The surface that the binder covered on phosphonoacetate hydrolase combined helices, neighbouring loops and a little strand, with exposed hydrophobic side chains lying among lysines and arginines.

Target sequence: MQGHGPVNSFGSREAASLRREMWFTEDTLKAQGAVLKNSGGIMAKGYLANKEHMSAIQMLGKGLAKRAGFRCEWCGGSDDLRPWDYRPDQEPEEAGLALLCSGCRELADGRQGDAHQLRGIRDALWSDIPAVAEGAARVLARSREPWAREAIDESFIDDTVKAELLKGL

Starting binder, a 77-residue minibinder with three helices: QPVEDMTEEELRKHLRSMGEMYLEWLRGGLFDESEYGDIERLIREVAKVDPALAAELQRALEENKRLFAELRRRMQQ

Nothing here was measured: the structures were computed, and the effect of each mutation was inferred from the modelled interface. Each step mutated the best design so far and was compared with it.

## Step 1: Tyr22Glu, Leu30Tyr

Binder Tyr22, in helix 1, rested on target Phe70, while loop residue Leu30 touched target Gln58 and Met59 and made a backbone hydrogen bond to Lys62. The Tyr22Glu, Leu30Tyr mutant was classified as affinity-reducing in the prediction and was dropped.

In a shifted pose, Glu22 formed a salt bridge with target Lys62 and Tyr30 hydrogen-bonded to target Arg19, but binder Phe31, Phe68 and Met75 lost contacts. The new polar interactions probably did not repay the lost packing.

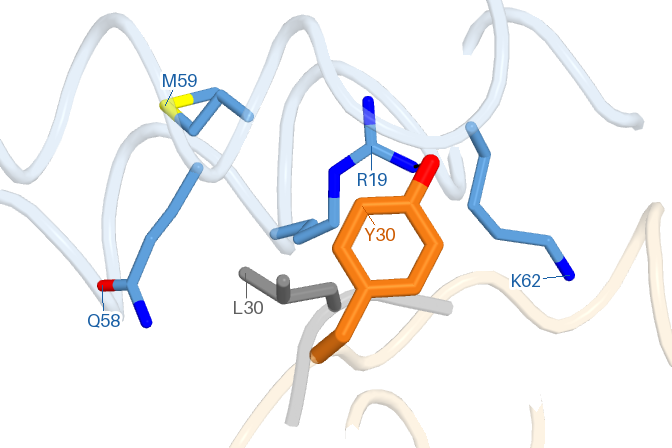
Leu30Tyr near target Arg19, Gln58, Met59 and Lys62, with the old binder laid onto the new pose (old side chain gray, new orange, target residues blue). Here and below, any dashes link polar atoms that lie close in one sampled model; a bond that most other predictions lack is treated as absent in the text.

## Step 2: Val3Ile, Asp38Phe, Arg41Tyr, Leu67Ala

Of these binder residues, only Leu67 in helix 3 had a steady partner, target Met22. The four mutations made for a far worse predicted binder, which could not be placed reliably. Trimming the leucine or exposing aromatic rings on helix 2 may have contributed.

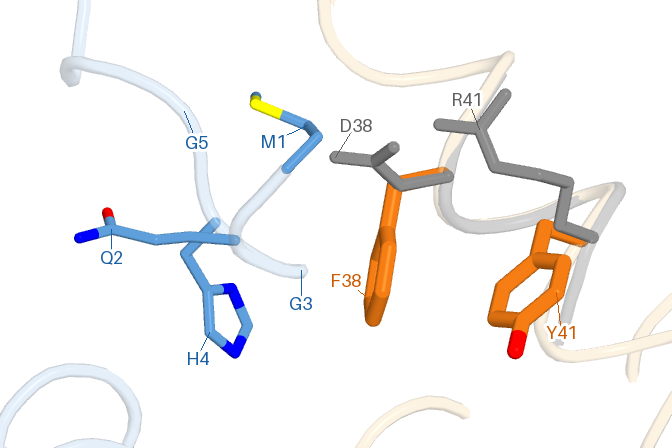
Asp38Phe and Arg41Tyr, laid onto the earlier pose, near target residues Met1 to Gly5.

## Step 3: Gln1Asp, Pro2Glu, Gly29His, Met75Ile

Binder Gln1 and Gly29 grazed target Arg71 and Ala16 respectively, Pro2 had no steady partner, and Met75 lay against target Phe10. These changes greatly decreased predicted affinity and left the pose uncertain. Histidine may have been awkward in a loop built around a small, flexible glycine.

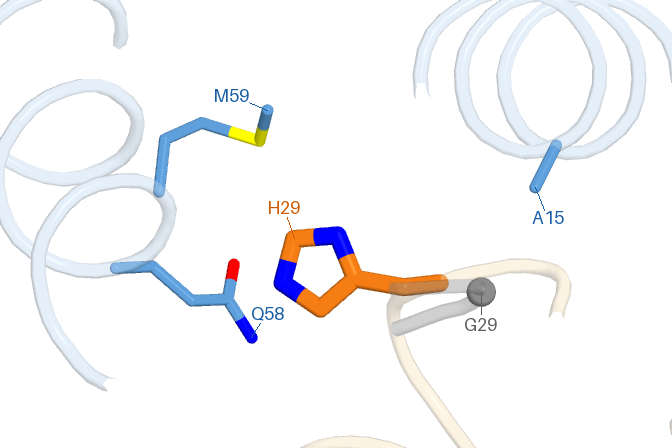
Gly29His, laid onto the earlier pose, near target Ala15, Gln58 and Met59.

## Step 4: Met18Arg, Arg27Glu

In binder helix 1, Met18 touched target Phe70 and Arg27 made no lasting contact. The pair rendered the binder more potent in the model, and both mutations were carried forward.

The pose moved, with Arg18 still against target Phe70 and Glu27 making a backbone hydrogen bond to target Trp23. Arginine's long side chain can cover a ring much as methionine does, and glutamate may have suited the basic surface, but neither was tested alone.

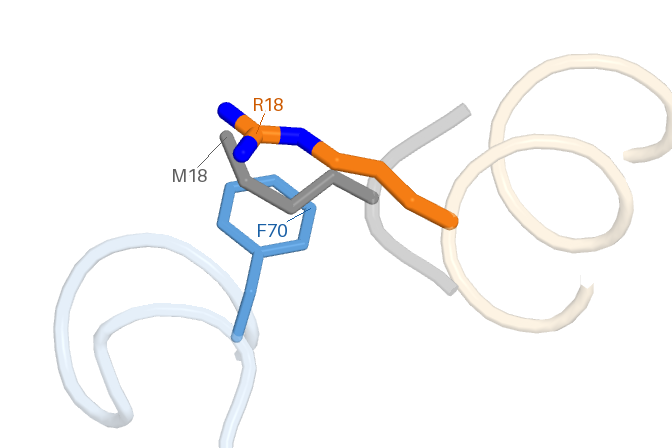
Met18Arg beside target Phe70.

## Step 5: Trp25Phe, Asp38Glu

Binder Trp25, in helix 1, covered target Gly61, Lys62, Ala65 and Phe70, whereas Asp38 in helix 2 had no steady partner. The computed verdict was improved binding, and both mutations were kept.

The binder resettled, with Phe25 on target Gly61, Lys62 and Ala65. Binder Glu38 and Glu35 both gained salt bridges to target Lys66, and binder Glu20 escaped the like charge of target Asp80. The smaller ring and longer acid may together have allowed better charge pairing.

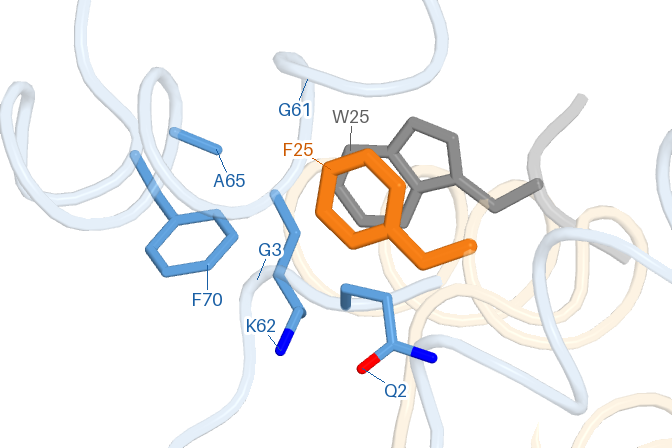
Trp25Phe with target Gly61, Lys62, Ala65 and Phe70.

## Step 6: Ser17Asn, Arg72Lys

Binder Ser17, in helix 1, hydrogen-bonded to the backbone of target Ser78, while Arg72 in helix 3 had no regular contact. With these mutations, predicted binding appeared diminished, and they were discarded. Asn17 only brushed target Phe70, Ser78 and Leu81, so the likely cost was a hydrogen bond left unreplaced in this pose.

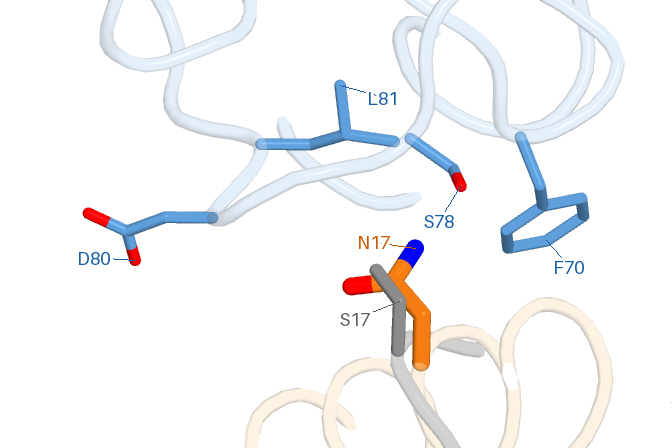
Ser17Asn with target Phe70, Ser78, Asp80 and Leu81.

## Step 7: Glu27Gln, Asp32Ser

By this stage, neither binder Glu27 nor loop residue Asp32 touched the target steadily. The mutant was classified as strongly affinity-reducing in the model. The pose shifted and binder Leu30 left target Met59. Direct contacts explained little, although removing two acids may have weakened longer-range attraction to the basic surface.

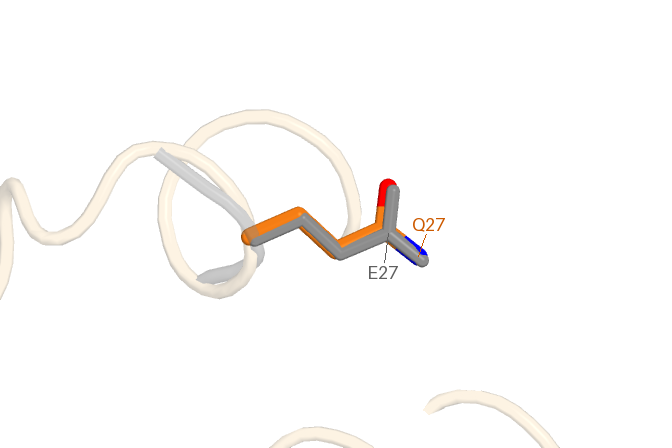
Glu27Gln, with the old binder laid onto the new pose and no target residue near enough to draw.

## Step 8: Phe25Asn, Glu27Leu

Binder Phe25 lay across target Gly61, Lys62 and Ala65, while Glu27 lacked a steady partner. The mutations made for a much worse predicted binder, with no dependable pose. A small polar amide probably could not replace a ring on this shallow helical patch, though the lost acid may also have mattered.

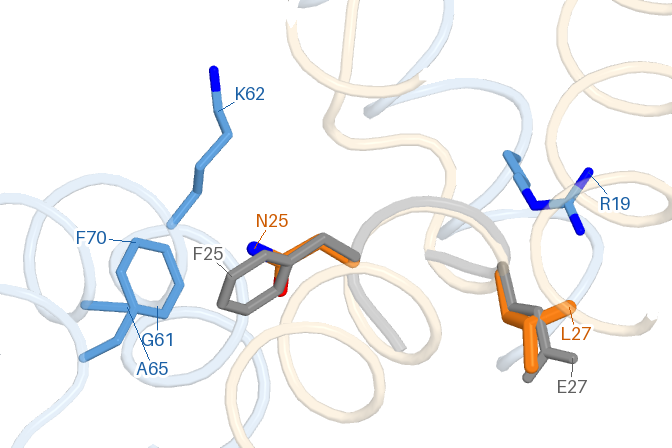
Phe25Asn and Glu27Leu, laid onto the earlier pose, near target Arg19, Gly61, Lys62 and Ala65.

## Step 9: Phe25Tyr, Glu38Asn

This step altered the same binder ring along with Glu38, the partner of target Lys66. The changes sharply decreased computed affinity, and no clear pose emerged. Asparagine could not form the salt bridge, and tyrosine's hydroxyl may have been costly to bury.

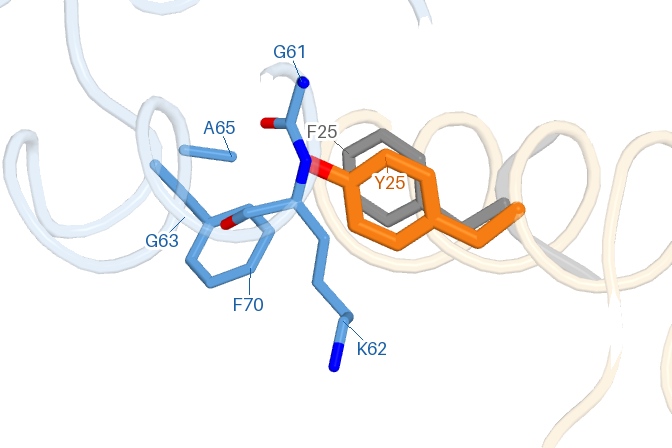
Phe25Tyr, laid onto the earlier pose, near target Gly61, Lys62, Ala65 and Phe70.

## Step 10: Phe25Val, Leu67Phe

Binder Phe25 still covered the patch around target Gly61, but Leu67 no longer had a steady contact. The mutations rendered the binder far less potent in the prediction, with its placement unresolved. Valine is short and a poorer helix former, so it may have failed to cover the patch.

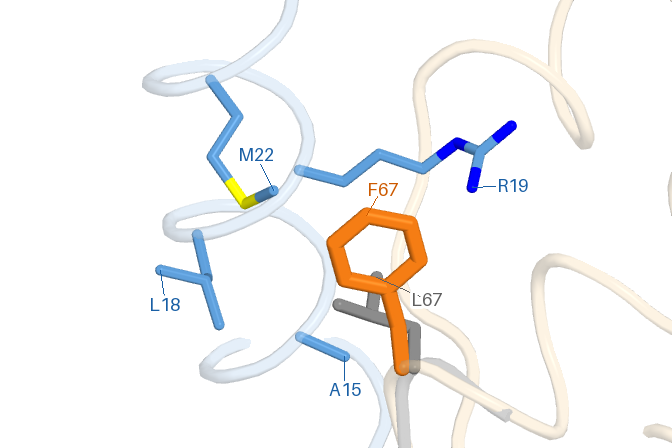
Leu67Phe, laid onto the earlier pose, near target Ala15, Leu18, Arg19 and Met22.

## Step 11: Tyr22Phe, Gly29Tyr

Binder Tyr22 leaned on target Phe70, and Gly29 skimmed target Arg19. The computed verdict was greatly reduced binding, without a trustworthy pose. As in step 3, a bulky replacement for glycine may have crowded the loop, although the lost Tyr22 hydroxyl could not be excluded as a cause.

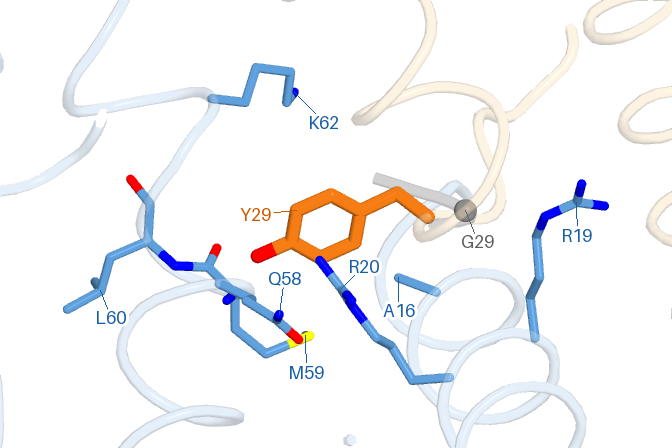
Gly29Tyr, laid onto the earlier pose, near target Ala16, Arg19, Gln58 and Met59.

## Step 12: His14Lys, Arg18Ala, Asp32Tyr, Glu35Met

Binder His14 and Arg18 touched target Phe70, Asp32 had no steady partner, and Glu35 bridged target Lys62 and Lys66. With all four mutated, modelled binding appeared much diminished and the pose was undetermined. Reduced cover of the target's ring and lost salt bridges were both plausible causes.

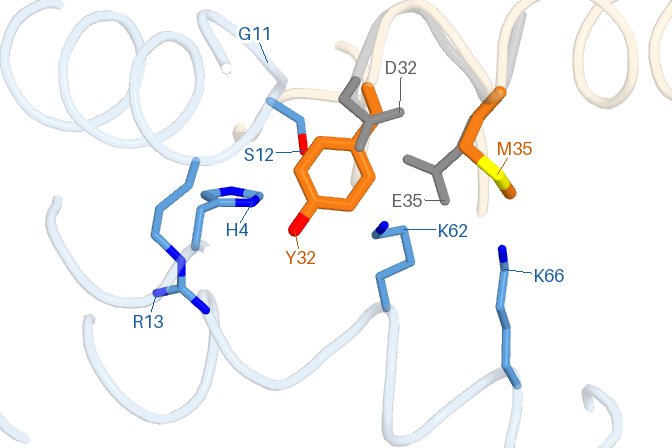
Asp32Tyr and Glu35Met, laid onto the earlier pose, near target Arg13, Lys62 and Lys66.

## Step 13: Met21Phe, Glu24Arg, Asp32Glu, Leu71Asp

Binder Met21 nestled among target Phe70, Leu81 and Leu99. Binder Glu24 paired with target Arg82, Leu71 touched target Ala15, and Asp32 had no stable contact. The mutant was classified as strongly affinity-reducing in the prediction and had no reliable pose. Arginine facing arginine, or a rigid ring replacing flexible methionine, could have spoiled the fit.

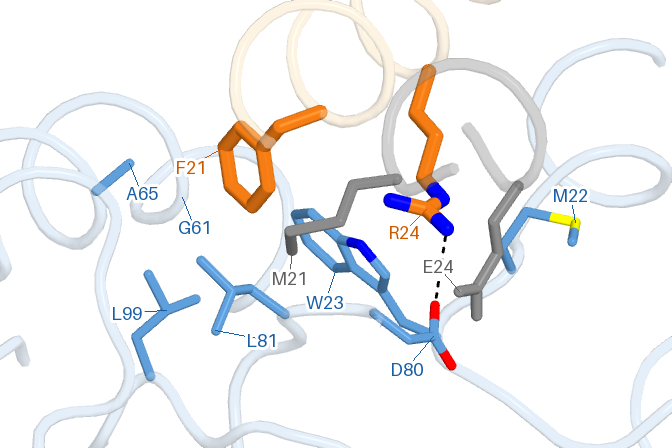
Met21Phe and Glu24Arg with target residues including Asp80, Leu81 and Leu99.

## Step 14: Leu30Met, Leu71Trp

Binder Leu30 lay against target Met59 and Lys62, and binder Leu71 against target Ala15. The pair made for a worse predicted binder and was not kept. In the altered pose, Met30 retained target Met59 and its backbone hydrogen bond but lost its packing against Lys62, while Trp71 met target Ser12. Both replacements may have fitted less snugly than leucine.

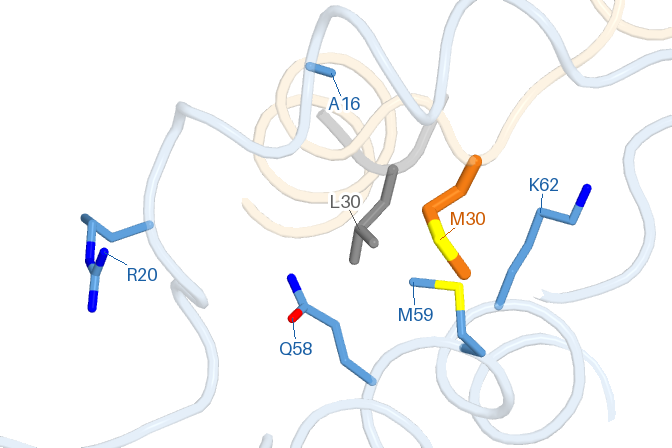
Leu30Met with target Gln58, Met59 and Lys62.

## Step 15: His14Tyr, Ser17Asn, Gly28Ala, Phe68Tyr

In binder helix 1, His14 touched target Phe70, Ser17 bonded to target Ser78, and Gly28 grazed target Ala16 and Arg19. Binder Phe68, in helix 3, had no steady partner. The changes increased predicted affinity, and all four were carried forward.

In a new pose, Tyr14 covered target Phe70 and Arg71, Ala28 reached target Gln58, and Tyr68 hydrogen-bonded to target Arg19. Binder Asn17, part of the losing pair in step 6, now bonded to the backbone of target Leu81. Its value probably depended on the pose, and no single mutation could be credited.

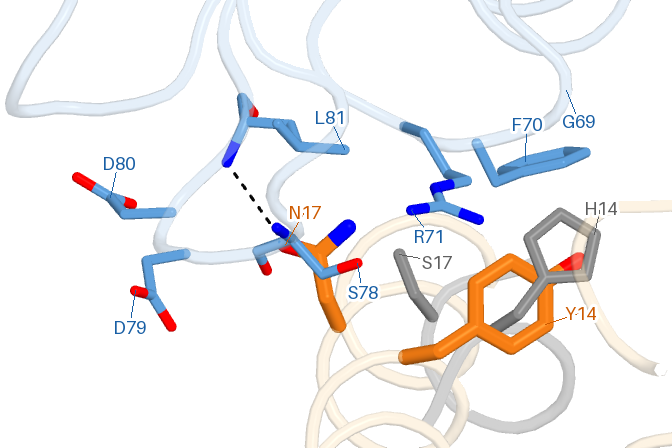
His14Tyr and Ser17Asn with target Phe70, Arg71, Ser78 and Leu81.

## Step 16: Leu30Asn, Arg74Gln

Binder Leu30 contacted target Met59 and Lys62, while binder Arg74 in helix 3 rested on target Leu18. The mutations rendered the binder far less potent in the model. Their contacts with target Met59 and Leu18 vanished, and the shifted binder lost hydrogen bonds to target Arg19 and packing against Trp23. The amides probably offered too little nonpolar surface.

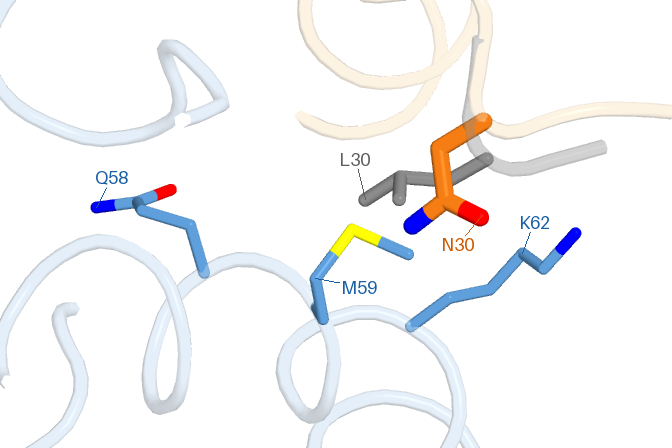
Leu30Asn near target Gln58, Met59 and Lys62, with the old binder laid onto the new pose.

## Step 17: Asn17Leu, Arg74Lys

Binder Asn17 bonded to the backbone of target Leu81, and Arg74 touched target Leu18. The computed verdict was much reduced binding, with no settled pose. Leucine's side chain cannot hydrogen-bond, a plausible cause, though this step and the previous one also shared the loss of Arg74.

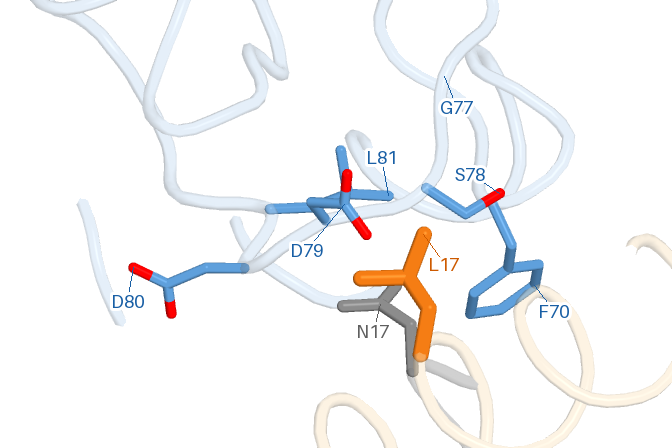
Asn17Leu, laid onto the earlier pose, near target Phe70, Ser78 and Leu81.

## Step 18: Pro2Ala, Glu27Leu, Leu71Phe, Met75Arg

Binder Pro2 and Glu27 only brushed target Arg71 and Trp23 respectively. Binder Leu71 sat on target Leu18 and Met22, and binder Met75 had no steady contact. With these mutations, predicted binding appeared greatly diminished.

The pose shifted, Phe71 found no steady partner, and contacts with target Arg19 and Trp23 were lost. The ring may have unseated helix 3, although every variant that removed Glu27 also fared badly.

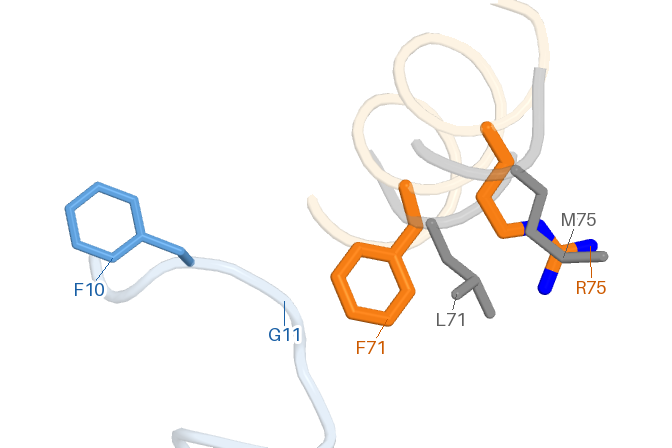
Leu71Phe and Met75Arg near target Phe10 and Gly11, with the old binder laid onto the new pose.

## What the predictions favored

The best design overall came from step 15 and included the mutations from steps 4 and 5. It had a confidently modelled interface and was predicted to bind far better than the starting design.

Final sequence: QPVEDMTEEELRKYLRNRGEMYLEFLEAGLFDESEYGEIERLIREVAKVDPALAAELQRALEENKRLYAELRRRMQQ

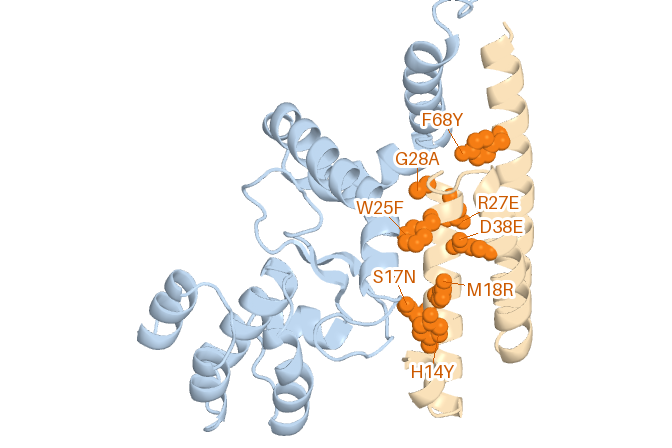
The final complex, with the target pale blue, the binder pale orange and side chains differing from the start as orange spheres.

Because mutations always came in groups, preferences at single positions remained inferences. The predictions favored a binder whose helix 1 surrounded target Phe70 with aromatic or long side chains (Tyr14, Arg18, Tyr22), set flexible Met21 against target Leu81 and Leu99, and laid Phe25 over target Gly61, Lys62 and Ala65. Binder position 17 suited a polar group able to reach the target's loop backbone.

They also favored acids facing the target's bases: binder Glu24 for Arg82, Glu35 for Lys62 and Lys66, and Glu38 for Lys66. The binder's loop did best with small Gly29 and hydrophobic Leu30. In its helix 3, Leu67, Leu71 and Arg74 covered the patch of target Leu18, Met22 and Trp23, while binder Tyr68 hydrogen-bonded to target Arg19.

The predictions disfavored variants with bulk at binder position 29, a smaller or more polar replacement for Phe25, substitutes for Leu30 or Leu71, or fewer acids, including Glu27 and Asp32, which made little direct contact.